Q: What surface of the target does this binder cover?

A: The target is a DUF559 domain-containing protein from Devosiaceae. The modelled site spans beta strands, neighboring helices and a few loop residues, and mixes nonpolar side chains with charged ones.

Q: The target sequence is: MRHEPTEAERKLWLILRNRRFANYKFRRQVPIGPYIADFVCYSAKLIVEADGSQHALDDIDKTRDAELIRRGFRLLRLWNNDILARSENVADAIWAALQGEAS

The binder is a 120-residue nanobody that starts as: DVQLVESGGGLVQPGGSLRLSCAASGDIFRITYMGWYRQAPGKQRELVATIKDDGSTNYADSVKGRFTISRDNAKNTVYLQMNSLRPEDTAVYYCNAIIEERGYGLMAYWGQGTLVTVSS

Predicted structure:
């Protein structure tokens, strides 16, 4: 869907490449059905996406999210402000999602 | 529109106890996961305890037997009872919640942190 990453998406990619996550392979801009997911870890079935707007919850395409979830993915959204200003919080949330769902 | 508010931090002597609270407010469908993390000066942030919506819990080895996490689903609140406190428990404690949003999957929220100081 997006071919040019935002600042938050670039920062999130740097977080995901940190050695803390070395056992988890994340891929960028991954086609899943008719949609493109920002970041995907297939082994954990986890999609991680930056959310750039306080209004995004009202405008998010429910059909897209429901289809990704139907295909077996968990979708973790992270606020851009958290990604940019509180990167340790973001890393911990991703880690928790990976640990809780890694079986 | 969702906010997490921590309370209960402070100064306590070694061997003492504190109870931290973290209340989630706003337009909430379902909280699937809540937890506590901590960060001491100069150290990496670490997981302390987590609790899922089914009541299952997990604890860091360093706090097992001393700390107890619990949740009150009617109040959307998680508690961390900290007993037998040690100077190495000194840190800023952060509440985290992962909340299912209607039709949008999961969203992570964090509180601003509450300082716990264990000092004689």
């Amino acid at each position: 869907m997006r071919h040019e990453p935002t600042e938050a998406e670039r920062k999130l990619w740097l977080i995901l490449r940190n050695r803390r996550f070395a056992n988890y392979k994340f891929r960028r801009q991954v086609p899943i059905g008719p949609y493109i997911a920002d970041f995907v870890c297939y082994s954990a079935k986890l999609i991680v996406e930056a959310d750039g707007s306080q209004h995004a919850l009202d405008d998010i395409d429910k059909t897209r999210d429901a289809e990704l979830i139907r295909r077996g993915f968990r979708l973790l959204r992270l606020w851009n402000n958290d990604i940019l200003a509180r990167s340790e919080n973001v890393a911990d949330a991703i880690w928790a999602a990976l640990q809780g769902e890694a079986s | 529109d969702v906010q997490l508010v921590e309370s209960g931090g402070g100064l306590v002597q070694p061997g003492g106890s504190l109870r931290l609270s973290c209340a989630a407010s706003g337009d909430i469908f379902r909280i699937t996961y809540m937890g506590w993390y901590r960060q001491a000066p100069g150290k990496q942030r670490e997981l302390v305890a987590t609790i899922k919506d089914d009541g299952s819990t997990n604890y860091a080895d360093s706090v097992k037997g001393r700390f107890t996490i619990s949740r009150d689903n009617a109040k959307n609140t998680v508690y961390l009872q900290m007993n037998s406190l040690r100077p190495e428990d000194t840190a800023v404690y952060y509440c985290n919640a992962i909340i299912e949003e209607r039709g949008y999957g999961l969203m992570a929220y964090w509180g601003q942190g509450t300082l716990v100081t264990v000092s004689s």

How are its variants judged?

A: Every structure and every verdict on binding here comes from computation, with no experiment behind it. Each variant is made from the incumbent, the best design so far, and compared with it. Residues are numbered sequentially along each chain, not by an antibody scheme. The starting design has no reliable predicted placement on the target.

Q: What does Y33W+R102E+G103D+Y104D do?

A: It scores below the starting design. It enlarges an aromatic side chain in CDR1 and puts three acids in a row in CDR3. Neither design has a trustworthy pose, so contacts cannot explain the drop.

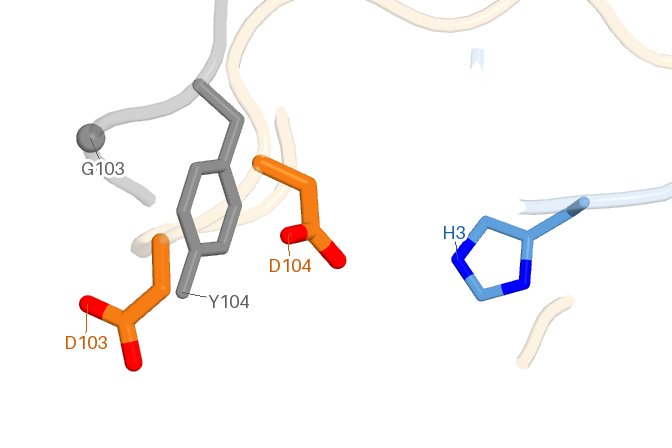
Y104D and G103D near target H3, with the old binder laid onto the new pose, old side chains in gray, new ones in orange and target residues in blue. Throughout, dashed lines are the polar contacts of just the one model drawn; the description keeps to bonds found in a majority of the models.

Q: And K52R+L106Y?

A: Predicted binding is weaker. CDR2 keeps its positive charge and CDR3 trades a leucine for a larger aromatic ring, but the placement stays too uncertain to suggest a cause.

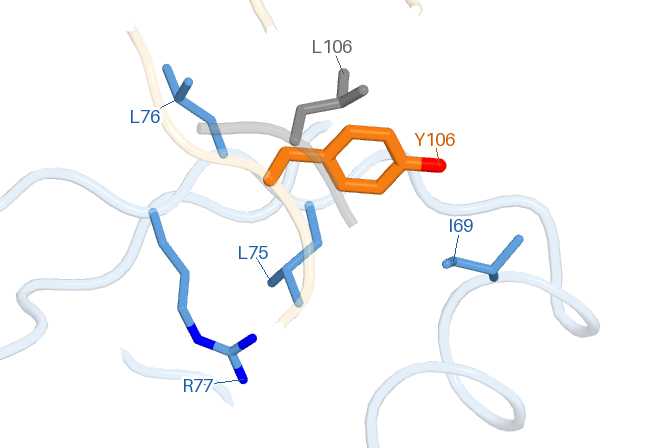
L106Y with target I69, L75, L76 and R77.

Q: How about Y104E+Y109E?

A: The pair is computed to be unfavorable, and the starting design remains the incumbent. Two CDR3 tyrosines become acids, with no dependable contacts to compare before or after.

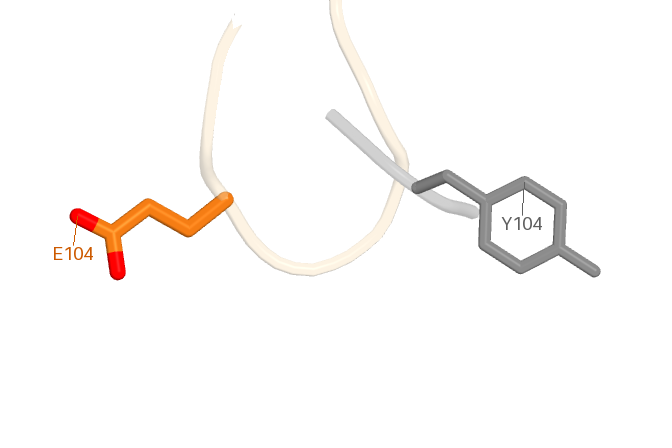
Y104E with the old binder laid onto the new pose and no target residue near enough to draw.

Q: What happens with Y33V?

A: It scores above the starting design and becomes the incumbent. The nanobody now takes a credible pose, with V33 in CDR1 just grazing target A96 and G100. So light a contact suggests that the benefit comes from removing bulk: a tyrosine may keep the binder from settling against the end of this target helix.

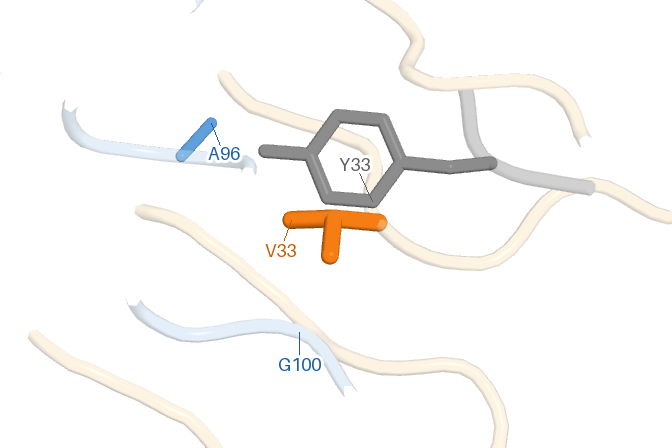
Y33V beside target A96 and G100.

Q: What about M107R, in CDR3?

A: Predicted binding is stronger, and the mutation is kept. The methionine lies against target R77 and W79. Arginine preserves both contacts and adds a salt bridge to target D51, while binder Y104 picks up target L57. Arginine's long stem can pack much as methionine does, and the new charge pair apparently outweighs having the target's positive R77 nearby.

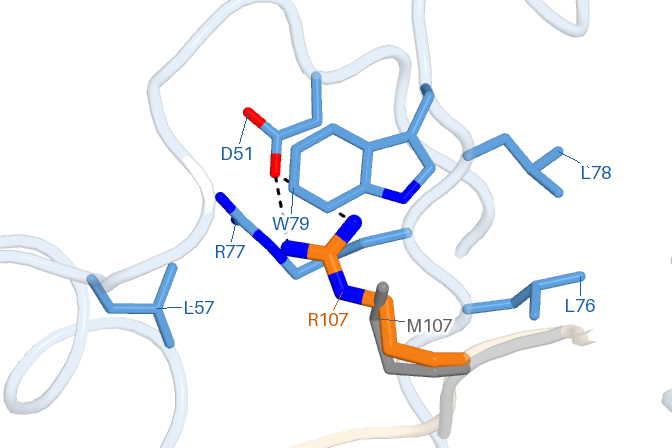
M107R among target D51, L57, R77 and W79.

Q: How does I98V fare?

A: It scores below the incumbent and is dropped. In CDR3, I98 rests on A93 and A96 of the target helix, whereas valine, one carbon smaller, reaches only A96. Binder L106 also loses its packing against target L75. Looser nonpolar contact is the likely cost.

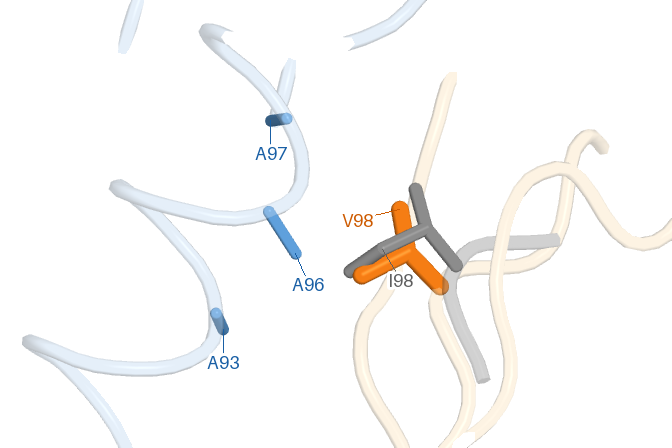
I98V facing target A93, A96 and A97.

Q: What comes of D54F+Y104H+L106K+R107N?

A: Predicted binding is far weaker, and the pose becomes unreliable. In the incumbent, binder D54 sits near the like-charged target E101, Y104 lies against target L57 and K62, and R107 pairs with target D51. Binder L106 packs against target L75 and L76 and makes backbone hydrogen bonds to L75 and R77. A charge in that nonpolar spot and the loss of the salt bridge could both hurt, but the four mutations cannot be separated.

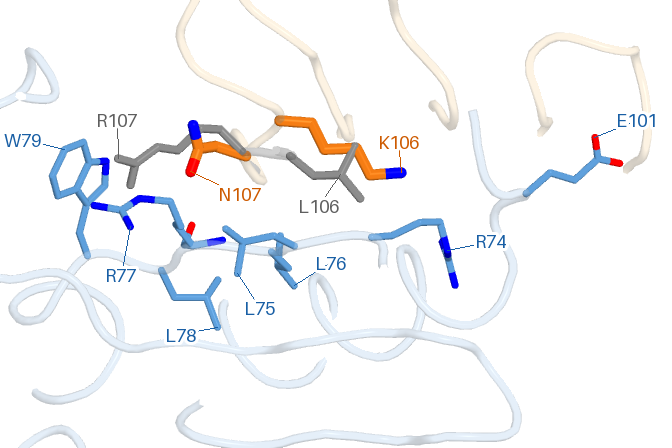
L106K and R107N laid onto the earlier design's pose, near target R74 through W79 and E101.

Q: And T32N+N58K+I98V+Y104Q?

A: This set is computed to be favorable, and all four mutations carry forward. Binder positions 32 in CDR1 and 58 in CDR2 previously have no steady partner; now N32 brushes target R74 and G100, and K58 lies against target W95. V98 covers target A96 and A97 instead of A93 and A96, while Q104 keeps target L57 but leaves K62.

In the binder's framework, Y37 gains packing against target W95, Q39 and R45 gain a hydrogen bond and a salt bridge with target E88, and W110 loses target A93. No single mutation can take the credit, and I98V, unfavorable alone, may simply be carried along.

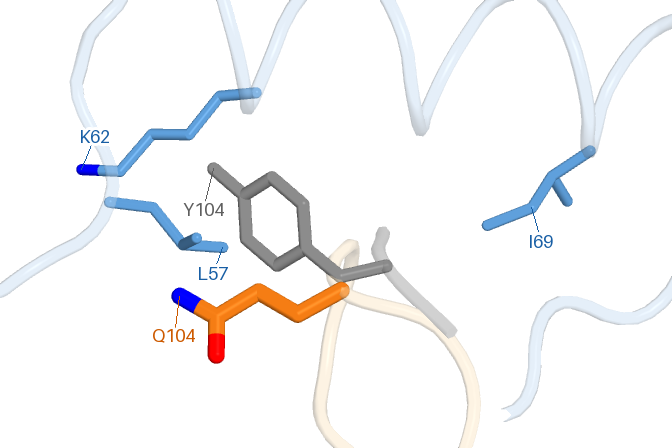
Y104Q with target L57, K62 and I69.

Q: What does G105D do?

A: It scores far below the incumbent. This CDR3 glycine only skims target I69 and L75. Aspartate forms a salt bridge with target R77 but also approaches the negative target D65. Although binder Q104 gains target I69, the framework contacts of Y37, Q39 and R45 with target W95 and E88 disappear. One new salt bridge seems poor compensation for disturbing the wider interface.

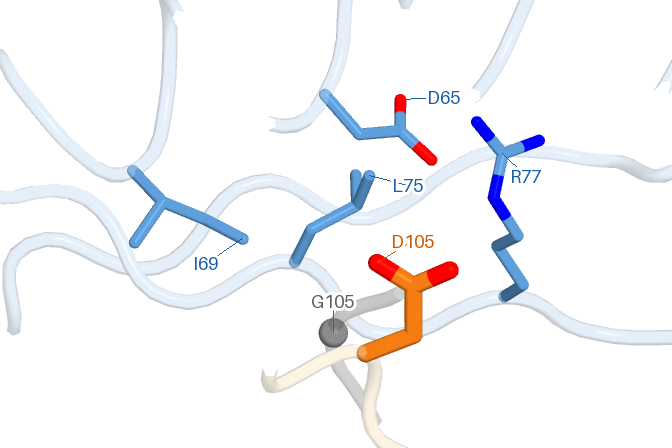
G105D among target D65, I69, L75 and R77.

Q: How about V33S+L106V?

A: The pair is computed to be strongly unfavorable, leaving no dependable pose. Serine puts a polar group where V33 now rests on target A96, and valine shortens the side chain that covers target L75 and L76. Either change could weaken nonpolar packing.

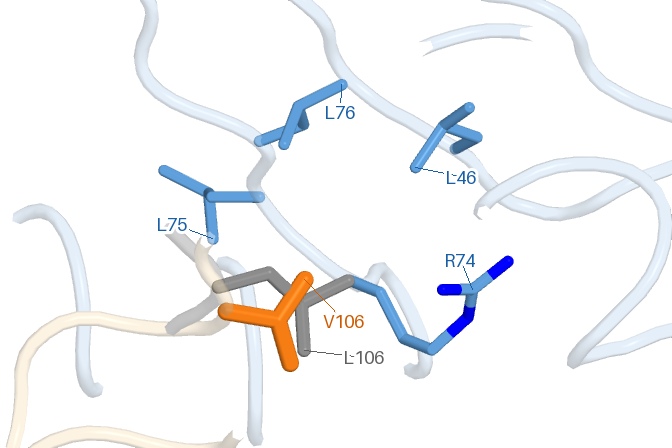
L106V with target L46, R74, L75 and L76.

Q: What is the result of N32Y+V33M+D54K+R107N?

A: Predicted binding is much weaker, and the placement turns uncertain. CDR1 gains bulk where it meets target R74, A96 and G100, position 54 reverses its charge near target E101, and position 107 gives up the charge that pairs with target D51. Crowding and the missing salt bridge are plausible causes, though neither is isolated.

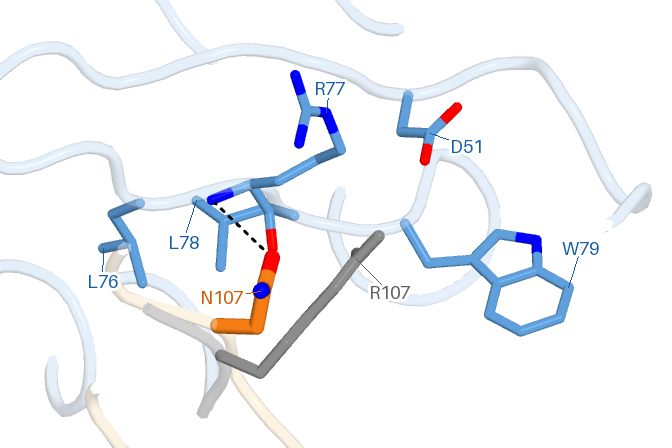
R107N with target D51, R77 and W79.

Q: And L106Y by itself?

A: It scores far below the incumbent, with no convincing pose. The leucine sits against target L75 and L76 while its backbone pairs with that strand. Tyrosine has the same backbone groups, so the trouble is presumably a ring that does not fit while those hydrogen bonds are made.

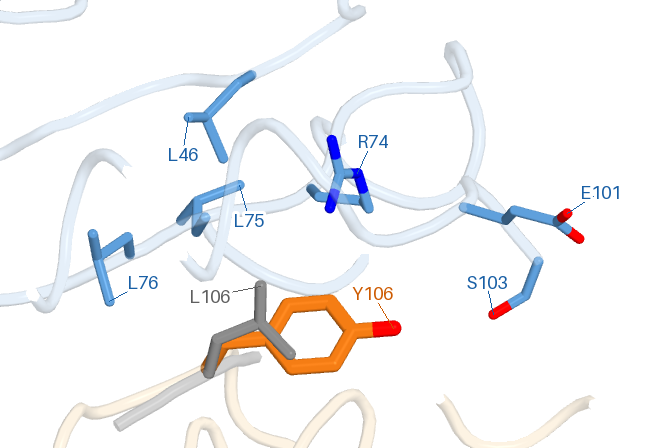
L106Y near target L46, L75, L76 and E101.

Q: How does T50L+Q104M compare?

A: It is computed to be unfavorable. In CDR2, T50 grazes target W95, whereas leucine packs against target Q99, as binder K52 now does too. Position 104 trades its hold on target L57 for glancing contact with D65 and I69. The framework again loses its links to target W95 and E88, which may outweigh the gains.

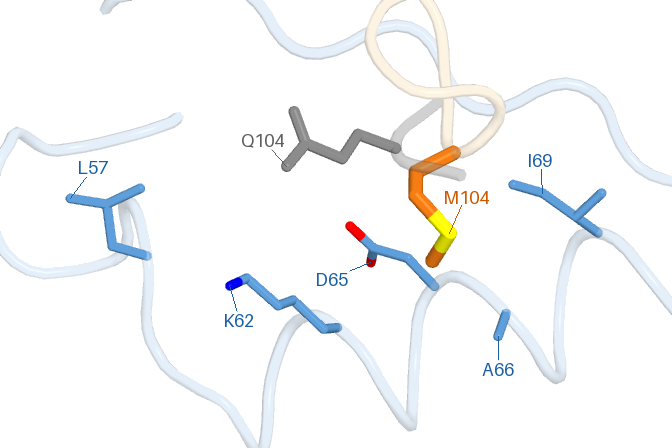
Q104M with target L57, K62, D65 and I69.

Q: What about R107L?

A: Predicted binding is far weaker, and no reliable pose remains. Leucine could in principle pack against target R77 and W79, but it cannot replace arginine's salt bridge to target D51.

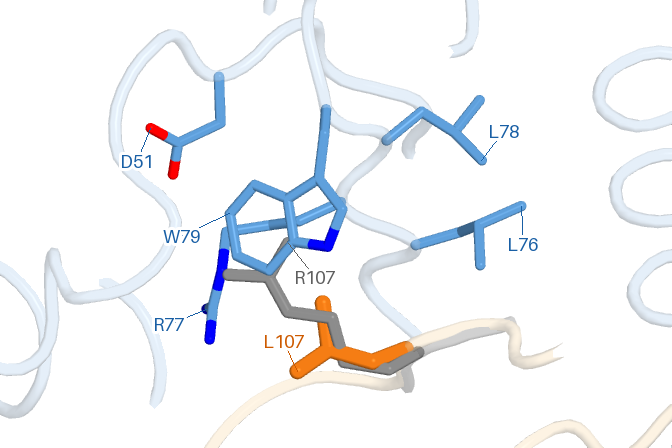
R107L beside target D51, R77 and W79.

Q: And a polar side chain there, R107Q?

A: This also scores far below the incumbent and leaves the placement in doubt. Glutamine can donate hydrogen bonds but is shorter and neutral, which suggests that reach and positive charge matter opposite target D51.

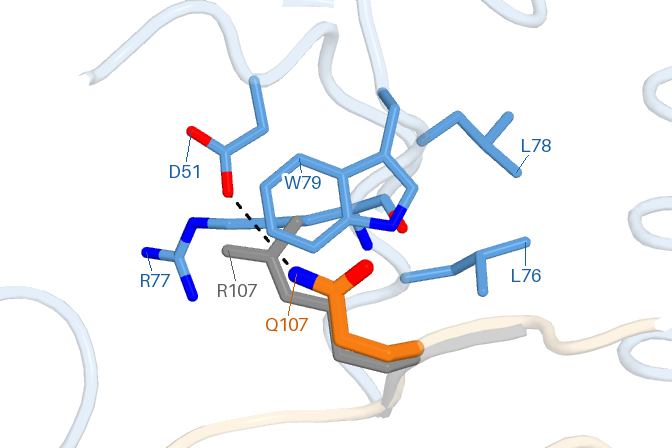
R107Q beside target D51, R77 and W79.

Q: What does V33R+K58N+Q104R+R107M give?

A: The combination is computed to be strongly unfavorable, with no trustworthy pose. It alters the binder side chains touching target A96, W95, L57 and D51 all at once. Methionine at 107 is compatible with a pose in an earlier incumbent, so the lost salt bridge may be only part of the cause.

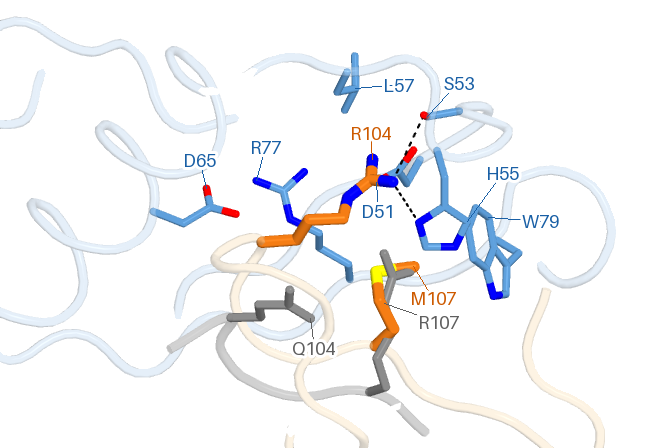
R107M and Q104R with target D51, L57, D65, R77 and W79.

Q: How about G105L+R107Y?

A: It scores far below the incumbent, and its position on the target is unresolved. Leucine adds bulk where glycine skims target I69 and L75, and tyrosine removes the charge facing target D51. Either could be responsible.

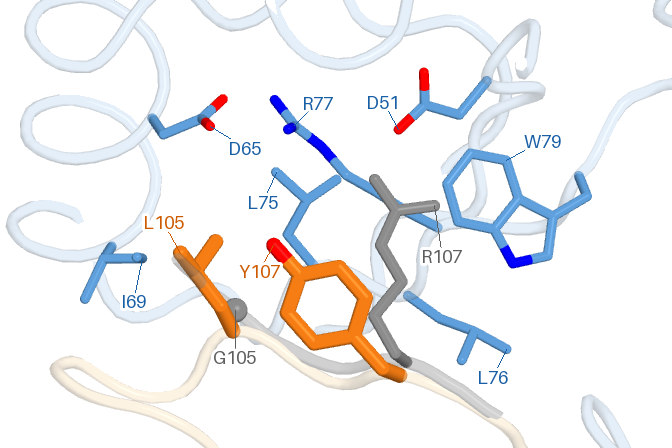
R107Y and G105L with target D51, I69, L75, R77 and W79.

Q: What happens with D54N+Q104G?

A: Predicted binding is stronger, making this the new incumbent. In CDR2, neutral N54 lightly touches target E101, where aspartate puts two negative charges close together. G104 gives up target L57 and just brushes I69. Elsewhere, binder Y37 gains a hydrogen bond to the backbone of target D92, and K52 packs against target Q99. Less repulsion, a more flexible CDR3 or both could account for the gain.

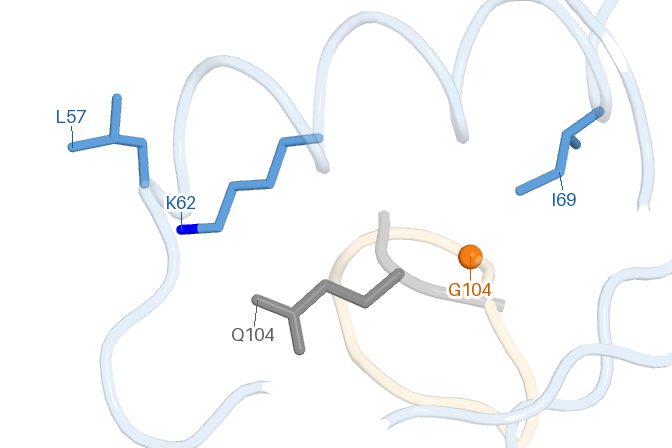
Q104G with target L57, K62 and I69.

Q: And N96L?

A: It scores below the incumbent and is not kept. At the base of CDR3, both side chains lie against target D92 and A93, so the local contacts do not explain it. However, binder Y37 loses its packing with target W95, Q39 its hydrogen bond to target E88, and R45 its packing with target D92. Leucine may nudge the framework away from the helix.

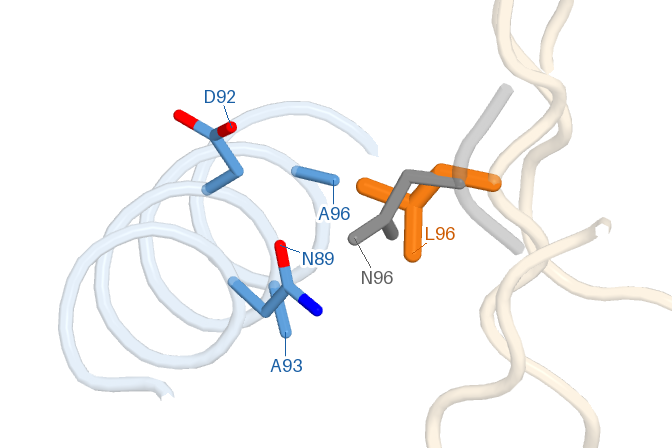
N96L facing target N89, D92, A93 and A96.

Q: Which design is best overall?

A: The one carrying T32N+Y33V+D54N+N58K+I98V+Y104G+M107R. It scores far above the start, and its interface is predicted with confidence. Its sequence is: DVQLVESGGGLVQPGGSLRLSCAASGDIFRINVMGWYRQAPGKQRELVATIKDNGSTKYADSVKGRFTISRDNAKNTVYLQMNSLRPEDTAVYYCNAVIEERGGGLRAYWGQGTLVTVSS

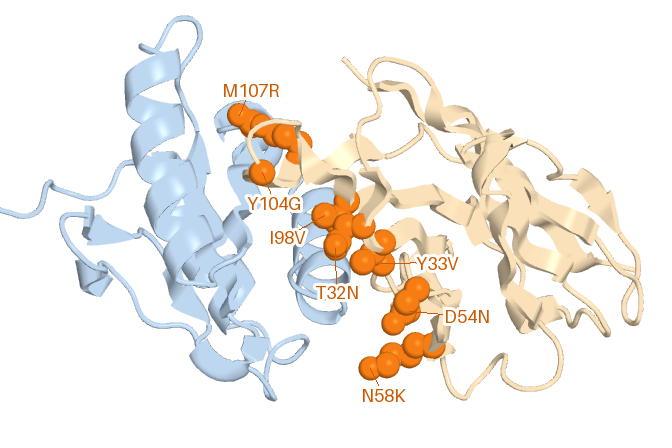
The whole final complex, with the target in pale blue, the binder in pale orange and side chains that differ from the start as orange spheres.

Q: What does this target want from a binder?

A: Along the target's strands, the predictions favor leucine at binder position 106, packing against target L75 and L76 with its backbone bonded to L75 and R77. They favor arginine at 107, lying against target R77 and W79 and pairing with D51. Glycine suits position 105, although aspartate is the only replacement tested alone.

Along the target's helix, they favor compact nonpolar side chains facing the alanines: valine at binder position 33, and isoleucine or valine at 98, depending on the other mutations. Asparagine is preferred to leucine at binder position 96. The framework carries much of this side, with Y37 and L47 against target W95, Q39 hydrogen bonded to target E88, and R45 in a salt bridge with target D92. At the rim, binder N32, K52, K58 and E100 form hydrogen bonds with the target stretch from Q99 to S103. The binder's N32, N54, K58 and G104 are supported only as parts of combinations.

The predictions argue against tyrosine at binder positions 33 or 106, aspartate at 105 and the neutral side chains tried at 107. They also disfavor mutations that win a local contact while costing the framework its hold on the helix.